Interviewer: The target is a Toll/interleukin-1 receptor domain-containing protein from Cyanophyceae: MPPVPPVFICYAHQDNENSDLSRRWLDRLLGYLEPLNQQGKLQIWSDQQLEIGDTWDTEIKTKLHEVKAAVLLVSQSLLGSKYIRNTELPVLLKRAKDDGVVILPIIVRACQLDDITFKYPDPQQGPEELTLSTFQTANPPNKPLNSLQEHEQDEIFLKVAKRLSQIVDGKAPDI

The starting antibody Fv, numbered sequentially along each chain, is: VH: QVQLVQSGAEVKKPGASVKVSCKASGYTFTKYLIHWVRQAPGQGLEWMGYIEPKDGDTKYNEKFRGKATMTSDTSASTAYMELSSLRSDDTAVYYCARSFVYRLLFQYWGQGTTVTVSS VL: DIVMTQSPSTLSASVGDRVTITCKASQDVYLRFAWYQQKPGKAPKLLISDISWLQSGVPSRFSGSGSGTEFTLTISSLQPDDFATYFCQQQRDSSVTFGQGTKLEIK

The two are predicted to dock like this:
């Protein structure tokens, strides 16, 4: 069997730590993506395993260089995370420009996509700076998931899952 | 490989009780719900409810509240459904099925357990 | 409770025919809608989730459509393996209701 292409999910842990299960945004997204993983169409990676230990950190960094797509659960918490800004996003953004990795932002809570810049390929030196506003988002930034009804949230998650299924199969994206 | 294996067929008299088991393998038992679905002879599918093995929480279709009791044993990766005060119209095939916590889609099913209630 | 009503209850068709099965919900179920196939003596098999999303391993001759309260399963060219009973399902509000079923028989 050919290797299963990895897909990375970039999220802030705060956005999956709600007592309301419907507001655990990573878990909601995984409900749509895990069937694809179980069918062998893709392999899901995230920093969910980053607790303590350099070995886990190294494996996540290795997978960032291998992914074909990344889903970003965007919030001010994501944009404010130094680890995500300095480690995950610069690699993913470079890979989007150099290798055609598809970046799929989902806006989970209100945030200003232009307020935070990311230097790449060197997170400290640059020379380039990017914002997430240059990527087409799954939902409008002024309609974050937490402002939508549950069925509207489901539609966005389904759209992302379908887009990932098509990208993995080599087909053009369908809106 | 995800697999749900149910206990064997049961023949019972009216007034008795029966406990059907559903042993799960090939996945992390506490991450998914286990549902029970009834199908009387020649009839359609009837959802009975689910259990969340992580904490033992249940939700019942009101038709089966008081008739069915759902439990689980996480150390054995097994869900149970007990029917009390059996009547002849409880004769059916009983299936277990797995779903995600927030998406109640039944991709994996047990093979079914036939419960026959006859005098 | 959301009531799911399928039509027809029984459908006779020949190999090669195009068939359509309809399911009506008593309330809007949004994307929380699926189709299952069941053959005698076996557990149901999930065919289509989220109204129209074909599950892996399901032949492309199966398709789903609909919105709101009315939904359709279509088989574009029947094959012998397709003679079975079909159920619609809703799963809104963490509860599940099945339609009463449609038996698809050889004409």
């Amino acid at each position: 069997m050919p290797p299963v292409p990895p897909v990375f999910i970039c999220y802030a842990h705060q956005d999956n730590e709600n007592s309301d299960l419907s507001r655990r945004w990573l878990d909601r997204l995984l409900g749509y993506l895990e069937p694809l993983n179980q069918q062998g169409k893709l392999q899901i990676w995230s920093d969910q395993q980053l607790e303590i230990g350099d070995t886990w950190d190294t494996e996540i960094k290795t997978k960032l260089h291998e992914v074909k797509a990344a889903v970003l659960l965007v919030s001010q918490s994501l944009l404010g995370s130094k680890y995500i800004r300095n480690t995950e996003l610069p690699v993913l953004l470079k890979r989007a420009k150099d290798d055609g990795v598809v970046i799929l932002p989902i806006i989970v809570r209100a945030c200003q996509l232009d307020d935070i810049t990311f230097k790449y390929p060197d997170p400290q030196q640059g020379p380039e700076e990017l914002t997430l506003s240059t990527f087409q988002t799954a939902n409008p930034p002024n309609k974050p998931l937490n402002s939508l009804q549950e069925h509207e949230q489901d539609e966005i998650f389904l759209k992302v899952a379908k887009r990932l299924s098509q990208i993995v199969d080599g087909k053009a994206p369908d809106i | 490989q995800v697999q749900l294996v149910q206990s064997g067929a049961e023949v019972k008299k009216p007034g008795a009780s029966v406990k059907v088991s559903c042993k799960a393998s090939g996945y992390t038992f506490t991450k998914y719900l286990i549902h029970w679905v009834r199908q009387a002879p020649g009839q359609g599918l009837e959802w009975m409810g689910y259990i969340e093995p992580k904490d033992g929480d249940t939700k019942y279709n009101e038709k089966f509240r008081g008739k069915a009791t759902m439990t689980s044993d996480t150390s054995a990766s097994t869900a149970y459904m007990e029917l009390s005060s059996l009547r002849s119209d409880d004769t059916a095939v009983y299936y277990c099925a797995r779903s995600f916590v927030y998406r109640l889609l039944f991709q994996y099913w047990g093979q079914g357990t036939t419960v026959t209630v006859s005098s | 409770d959301i009531v799911m009503t399928q039509s027809p209850s029984t459908l006779s068709a020949s190999v090669g025919d195009r068939v359509t099965i309809t399911c009506k919900a008593s309330q809007d179920v949004y994307l929380r809608f699926a189709w299952y196939q069941q053959k005698p003596g076996k557990a149901p098999k999930l065919l289509i989730s989220d109204i129209s999303w074909l599950q892996s391993g399901v032949p492309s001759r199966f398709s789903g459509s609909g919105s709101g309260t009315e939904f359709t399963l279509t088989i574009s060219s029947l094959q012998p393996d397709d003679f079975a009973t079909y159920f619609c399902q809703q799963q809104r509000d963490s509860s599940v209701t099945f339609g009463q079923g449609t038996k698809l028989e050889i004409k």

Designer: The structures are all computed, so every effect on binding is a prediction rather than a measurement.

Interviewer: What does heavy-chain Glu52Tyr do?

Designer: It is expected to give a much stronger binder, which becomes the reference. In CDR-H2, glutamate has no steady target contact, and tyrosine only grazes target Leu21. Losing a negative charge may help, but so faint a contact hardly explains the gain.

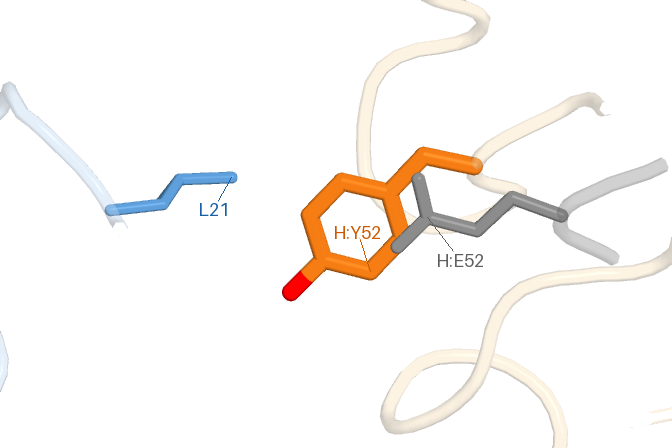
Heavy-chain Glu52Tyr near target Leu21, with the old side chain gray, the new orange and the target blue. In every panel, a dashed line is a polar contact in that particular model; a bond that most other predictions lack is treated as absent in the text.

Interviewer: With Tyr52 kept, what about heavy-chain Phe100Gly + Arg103Tyr + light-chain Gln55Ala?

Designer: A much weaker binder is expected, with no reliable pose. In the reference's CDR-H3, Phe100 rests against target Gly31, Glu34 and Pro35, while Arg103 contacts target Tyr32 and hydrogen-bonds to the Gly31 backbone. Light-chain Gln55 only brushes target Gln39. Removing the ring and replacing the arginine probably loosens the grip on this helix, though neither change is isolated.

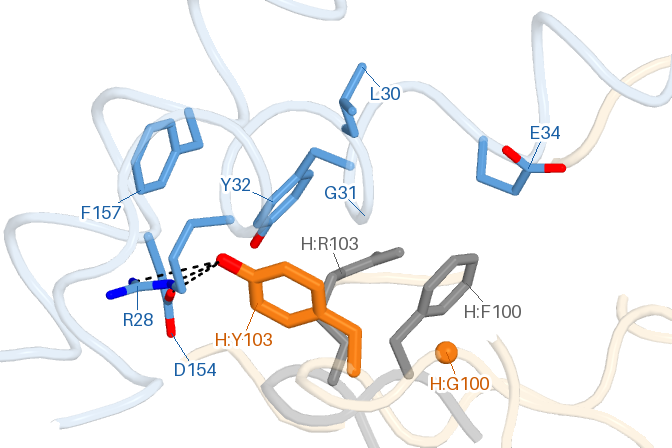
Heavy-chain Phe100Gly + Arg103Tyr, with target residues including Gly31, Tyr32 and Glu34.

Interviewer: And light-chain Asp50Phe?

Designer: This mutant is expected to be a far weaker binder. The CDR-L2 aspartate sits against target Leu158, whereas the phenylalanine version cannot be placed confidently. A leucine neighbor might seem to suit a hydrophobic ring, but there may be too little room.

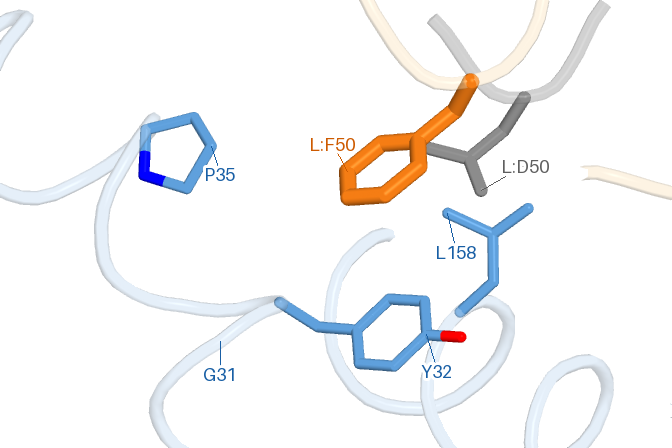
Light-chain Asp50Phe with target Gly31, Tyr32, Pro35 and Leu158.

Interviewer: How does heavy-chain Tyr52Asp + light-chain Trp53Phe fare?

Designer: The expectation is a much weaker binder, and its pose is uncertain. The reference's CDR-L2 tryptophan spans target Leu36, Leu158 and Ala161, a hydrophobic patch that phenylalanine may cover less well. Aspartate also returns a negative charge to heavy-chain position 52, so either mutation could contribute.

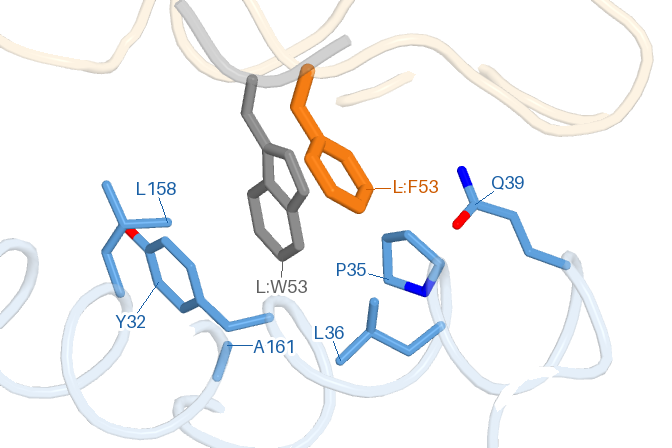
Light-chain Trp53Phe with target residues including Leu36, Leu158 and Ala161.

Interviewer: What happens with light-chain Tyr30Lys?

Designer: It is expected to make a much weaker binder. Both CDR-L1 side chains lie against target His151, and heavy-chain Phe100 even gains contact with target Leu30. The contacts leave the loss unexplained, though a flat ring may suit histidine better than a flexible, positively charged chain does.

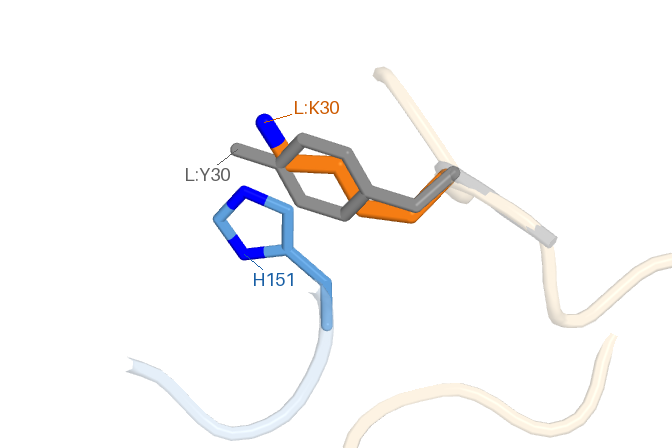
Light-chain Tyr30Lys beside target His151.

Interviewer: What about heavy-chain Tyr52Phe + Val101Thr + light-chain Trp53Met?

Designer: A weaker binder is expected. Phe52 sits more snugly against target Leu21, but the polar Thr101 only skims target Leu21 and Asp27, where valine packed against the leucine. Methionine keeps target Leu158 while losing Leu36 and Ala161. Light-chain Asp50 also loses Leu158, and light-chain Asp93 approaches the similarly charged target Glu150. Thinner hydrophobic packing overall is a plausible cause.

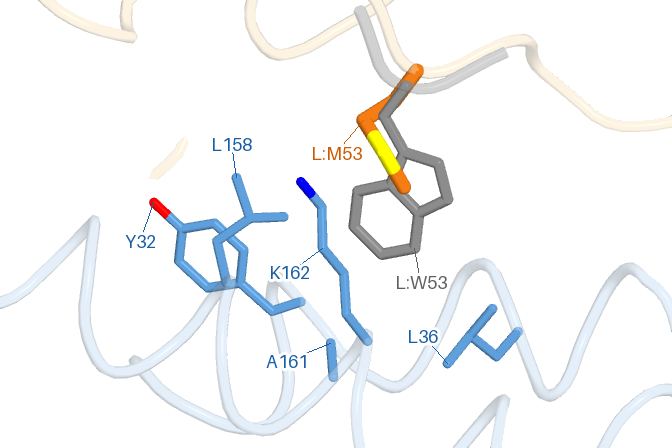
Light-chain Trp53Met with target residues including Leu36, Leu158 and Ala161.

Interviewer: And heavy-chain Arg103Ile + light-chain Ser52Gly + Ser56Thr?

Designer: That is expected to be a far weaker binder, without a dependable pose. Isoleucine's side chain cannot replace arginine's hydrogen bond to target Gly31. In the reference's CDR-L2, Ser52 brushes target Lys162 and Ser56 meets target Gln39, so those mutations may also matter.

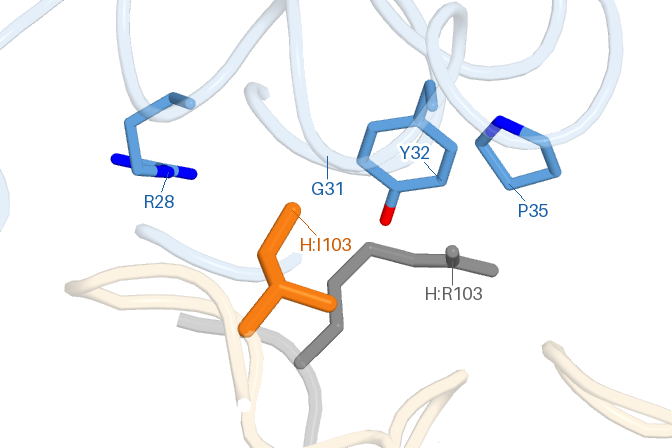
Heavy-chain Arg103Ile with target Arg28, Gly31, Tyr32 and Pro35.

Interviewer: What comes of light-chain Ile51Ala + Asp93Lys?

Designer: The pair is expected to yield a weaker binder. Neither position, in CDR-L2 and CDR-L3 respectively, steadily contacts the target before or after. However, light-chain Leu31 loses target Leu158, which suggests an indirect effect on loop shape.

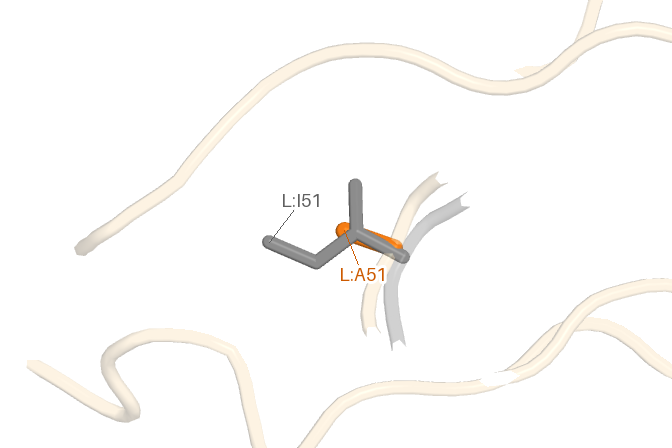
Light-chain Ile51Ala, with no target residue close enough to draw.

Interviewer: How about light-chain Leu31Pro?

Designer: A much weaker binder is expected, and no pose is convincing. This CDR-L1 leucine lies along target Asp154, Glu155 and Leu158 on a helix. Proline has less reach and constrains the backbone, which could spoil that fit.

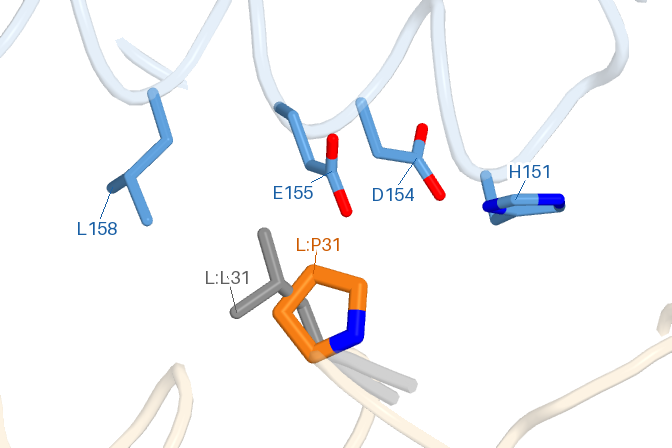
Light-chain Leu31Pro laid onto the reference pose, with target His151, Asp154, Glu155 and Leu158.

Interviewer: What does heavy-chain Asp57Lys + light-chain Trp53Phe give?

Designer: It is expected to be a much weaker binder. Position 57 in CDR-H2 has no steady target contact either way. Phe53 loses tryptophan's hold on target Leu36, Leu158 and Ala161, and light-chain Asp93 nears target Glu150, acid against acid. The lost packing seems the likelier cause, but the charge reversal could contribute.

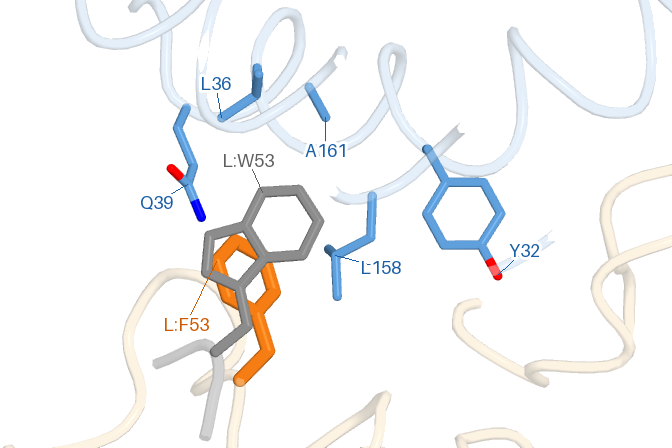
Light-chain Trp53Phe with target Tyr32, Leu36, Gln39, Leu158 and Ala161.

Interviewer: And heavy-chain Arg98Asn + light-chain Leu31Ile?

Designer: This mutant is expected to be a stronger binder, and both mutations enter the reference. Asn98 in CDR-H3 gives up arginine's faint contact with target Gln38. Ile31 keeps target Asp154, Glu155 and Leu158, while light-chain Trp53 loses target Leu36. Isoleucine's branching may fit the helix better, but the contacts don't explain the gain or separate the mutations.

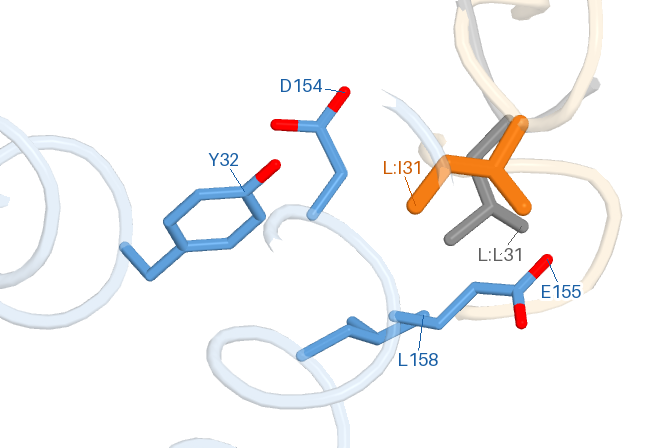
Light-chain Leu31Ile with target Tyr32, Asp154, Glu155 and Leu158.

Interviewer: What happens with heavy-chain Leu104Phe?

Designer: Binding is expected to be about the same, so the reference keeps leucine. Neither side chain at this CDR-H3 position steadily touches the target, and the ring apparently adds little.

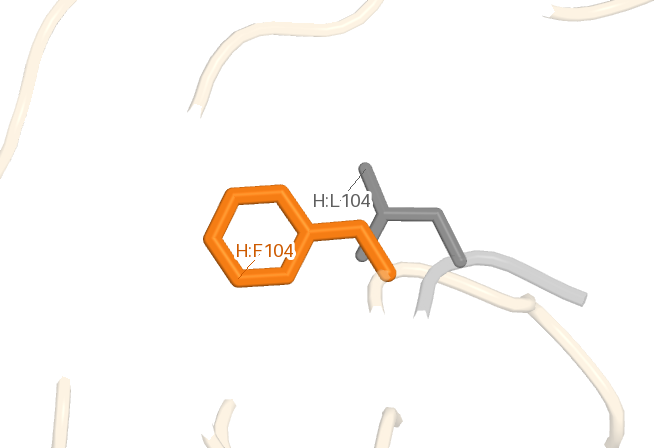
Heavy-chain Leu104Phe, with no target residue near enough to show.

Interviewer: How does heavy-chain Asn98Arg + light-chain Trp53Phe fare?

Designer: A weaker binder is expected. The restored arginine, like asparagine, finds no steady target contact. Tryptophan in this reference covers target Leu158, Ala161 and Lys162, whereas phenylalanine meets only target Leu36. Losing that helix contact plausibly contributes.

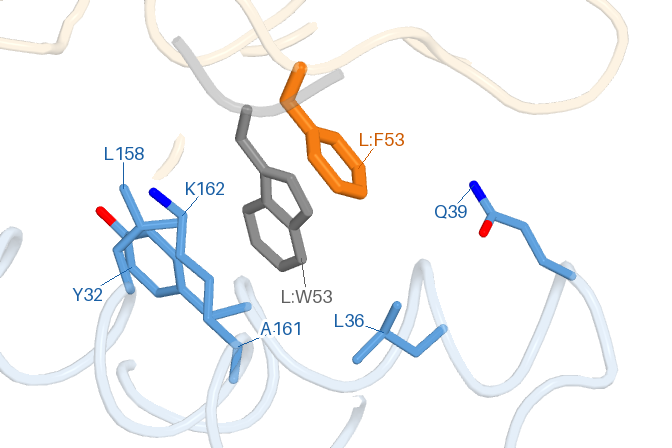
Light-chain Trp53Phe with target residues including Leu36, Leu158, Ala161 and Lys162.

Interviewer: What about heavy-chain Asn98Arg + Gln107Phe + light-chain Ser52Asp?

Designer: Together they are expected to make a stronger binder, the new reference. In CDR-H3, Gln107 only skims target Pro35, Gln38 and Gln39, while phenylalanine settles against Pro35, a good partner for an aromatic ring. Asp52 turns serine's glancing contact with target Lys162 into a salt bridge, and Arg98 brushes target Gln38. The packing and the charge pairing could both help, but neither is isolated.

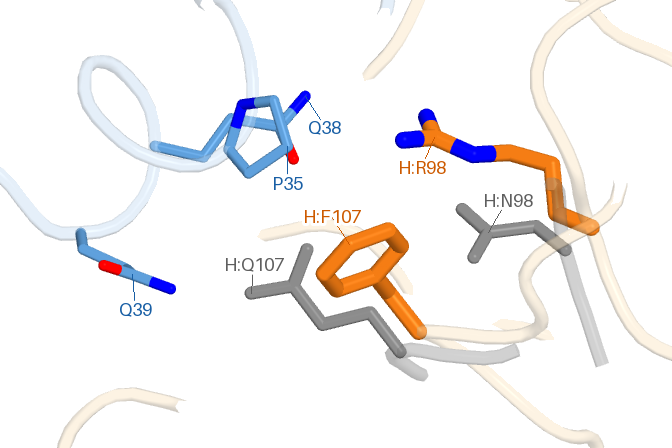
Heavy-chain Asn98Arg + Gln107Phe with target Pro35, Gln38 and Gln39.

Interviewer: And heavy-chain Phe100Trp + light-chain Ile31Asn?

Designer: The expectation is a far weaker binder. Tryptophan keeps target Gly31, Glu34 and Pro35, but the polar Asn31 barely reaches target Asp154, Glu155 and Leu158. Heavy-chain Tyr102 also loses its packing and hydrogen bond with target Glu150. Poorer light-chain packing, a shift caused by the larger ring, or both could be responsible.

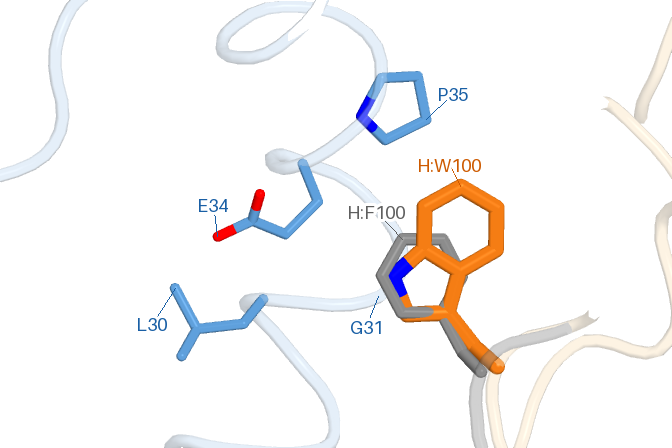
Heavy-chain Phe100Trp with target Leu30, Gly31, Glu34 and Pro35.

Interviewer: Which design ranks best overall?

Designer: The one carrying heavy-chain Glu52Tyr + Gln107Phe + light-chain Leu31Ile + Ser52Asp, with heavy-chain Arg98 as at the start. It is expected to be a much stronger binder than the starting antibody, and its interface is confidently modeled: VH: QVQLVQSGAEVKKPGASVKVSCKASGYTFTKYLIHWVRQAPGQGLEWMGYIYPKDGDTKYNEKFRGKATMTSDTSASTAYMELSSLRSDDTAVYYCARSFVYRLLFFYWGQGTTVTVSS VL: DIVMTQSPSTLSASVGDRVTITCKASQDVYIRFAWYQQKPGKAPKLLISDIDWLQSGVPSRFSGSGSGTEFTLTISSLQPDDFATYFCQQQRDSSVTFGQGTKLEIK

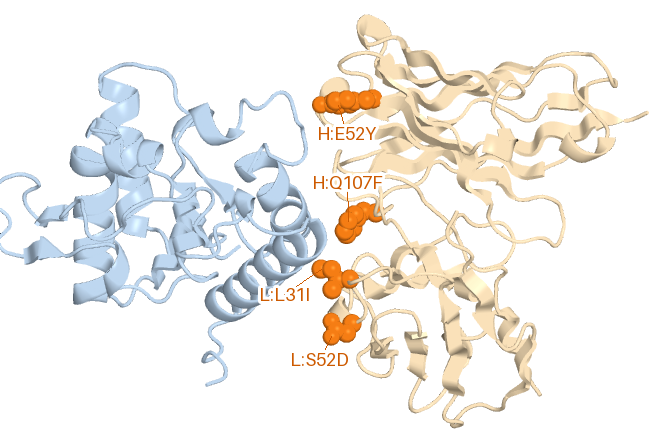
The final complex, with the target pale blue, the binder pale orange and side chains that differ from the start as orange spheres.

Interviewer: What does this target want from a binder?

Designer: Along the target helix bearing Gly31 and Pro35, the predictions favor heavy-chain phenylalanines at 100 and 107, with Arg103 bonding to the backbone. They also favor tyrosine over glutamate at heavy-chain 52, while heavy-chain Val101 and Tyr102 hold target Leu21 and Glu150.

Along the helix from target His151 to Lys162, they favor a light chain with aromatic Tyr30, branched hydrophobic Ile31, small Asp50, broad Trp53, and Arg32 and Asp52 paired with target Asp154 and Lys162.

They disfavor light-chain lysine at 30, proline at 31 and phenylalanine at 50. Shrinking light-chain Trp53 or replacing heavy-chain Phe100 or Arg103 also looks unfavorable, although that evidence comes only from combined mutations.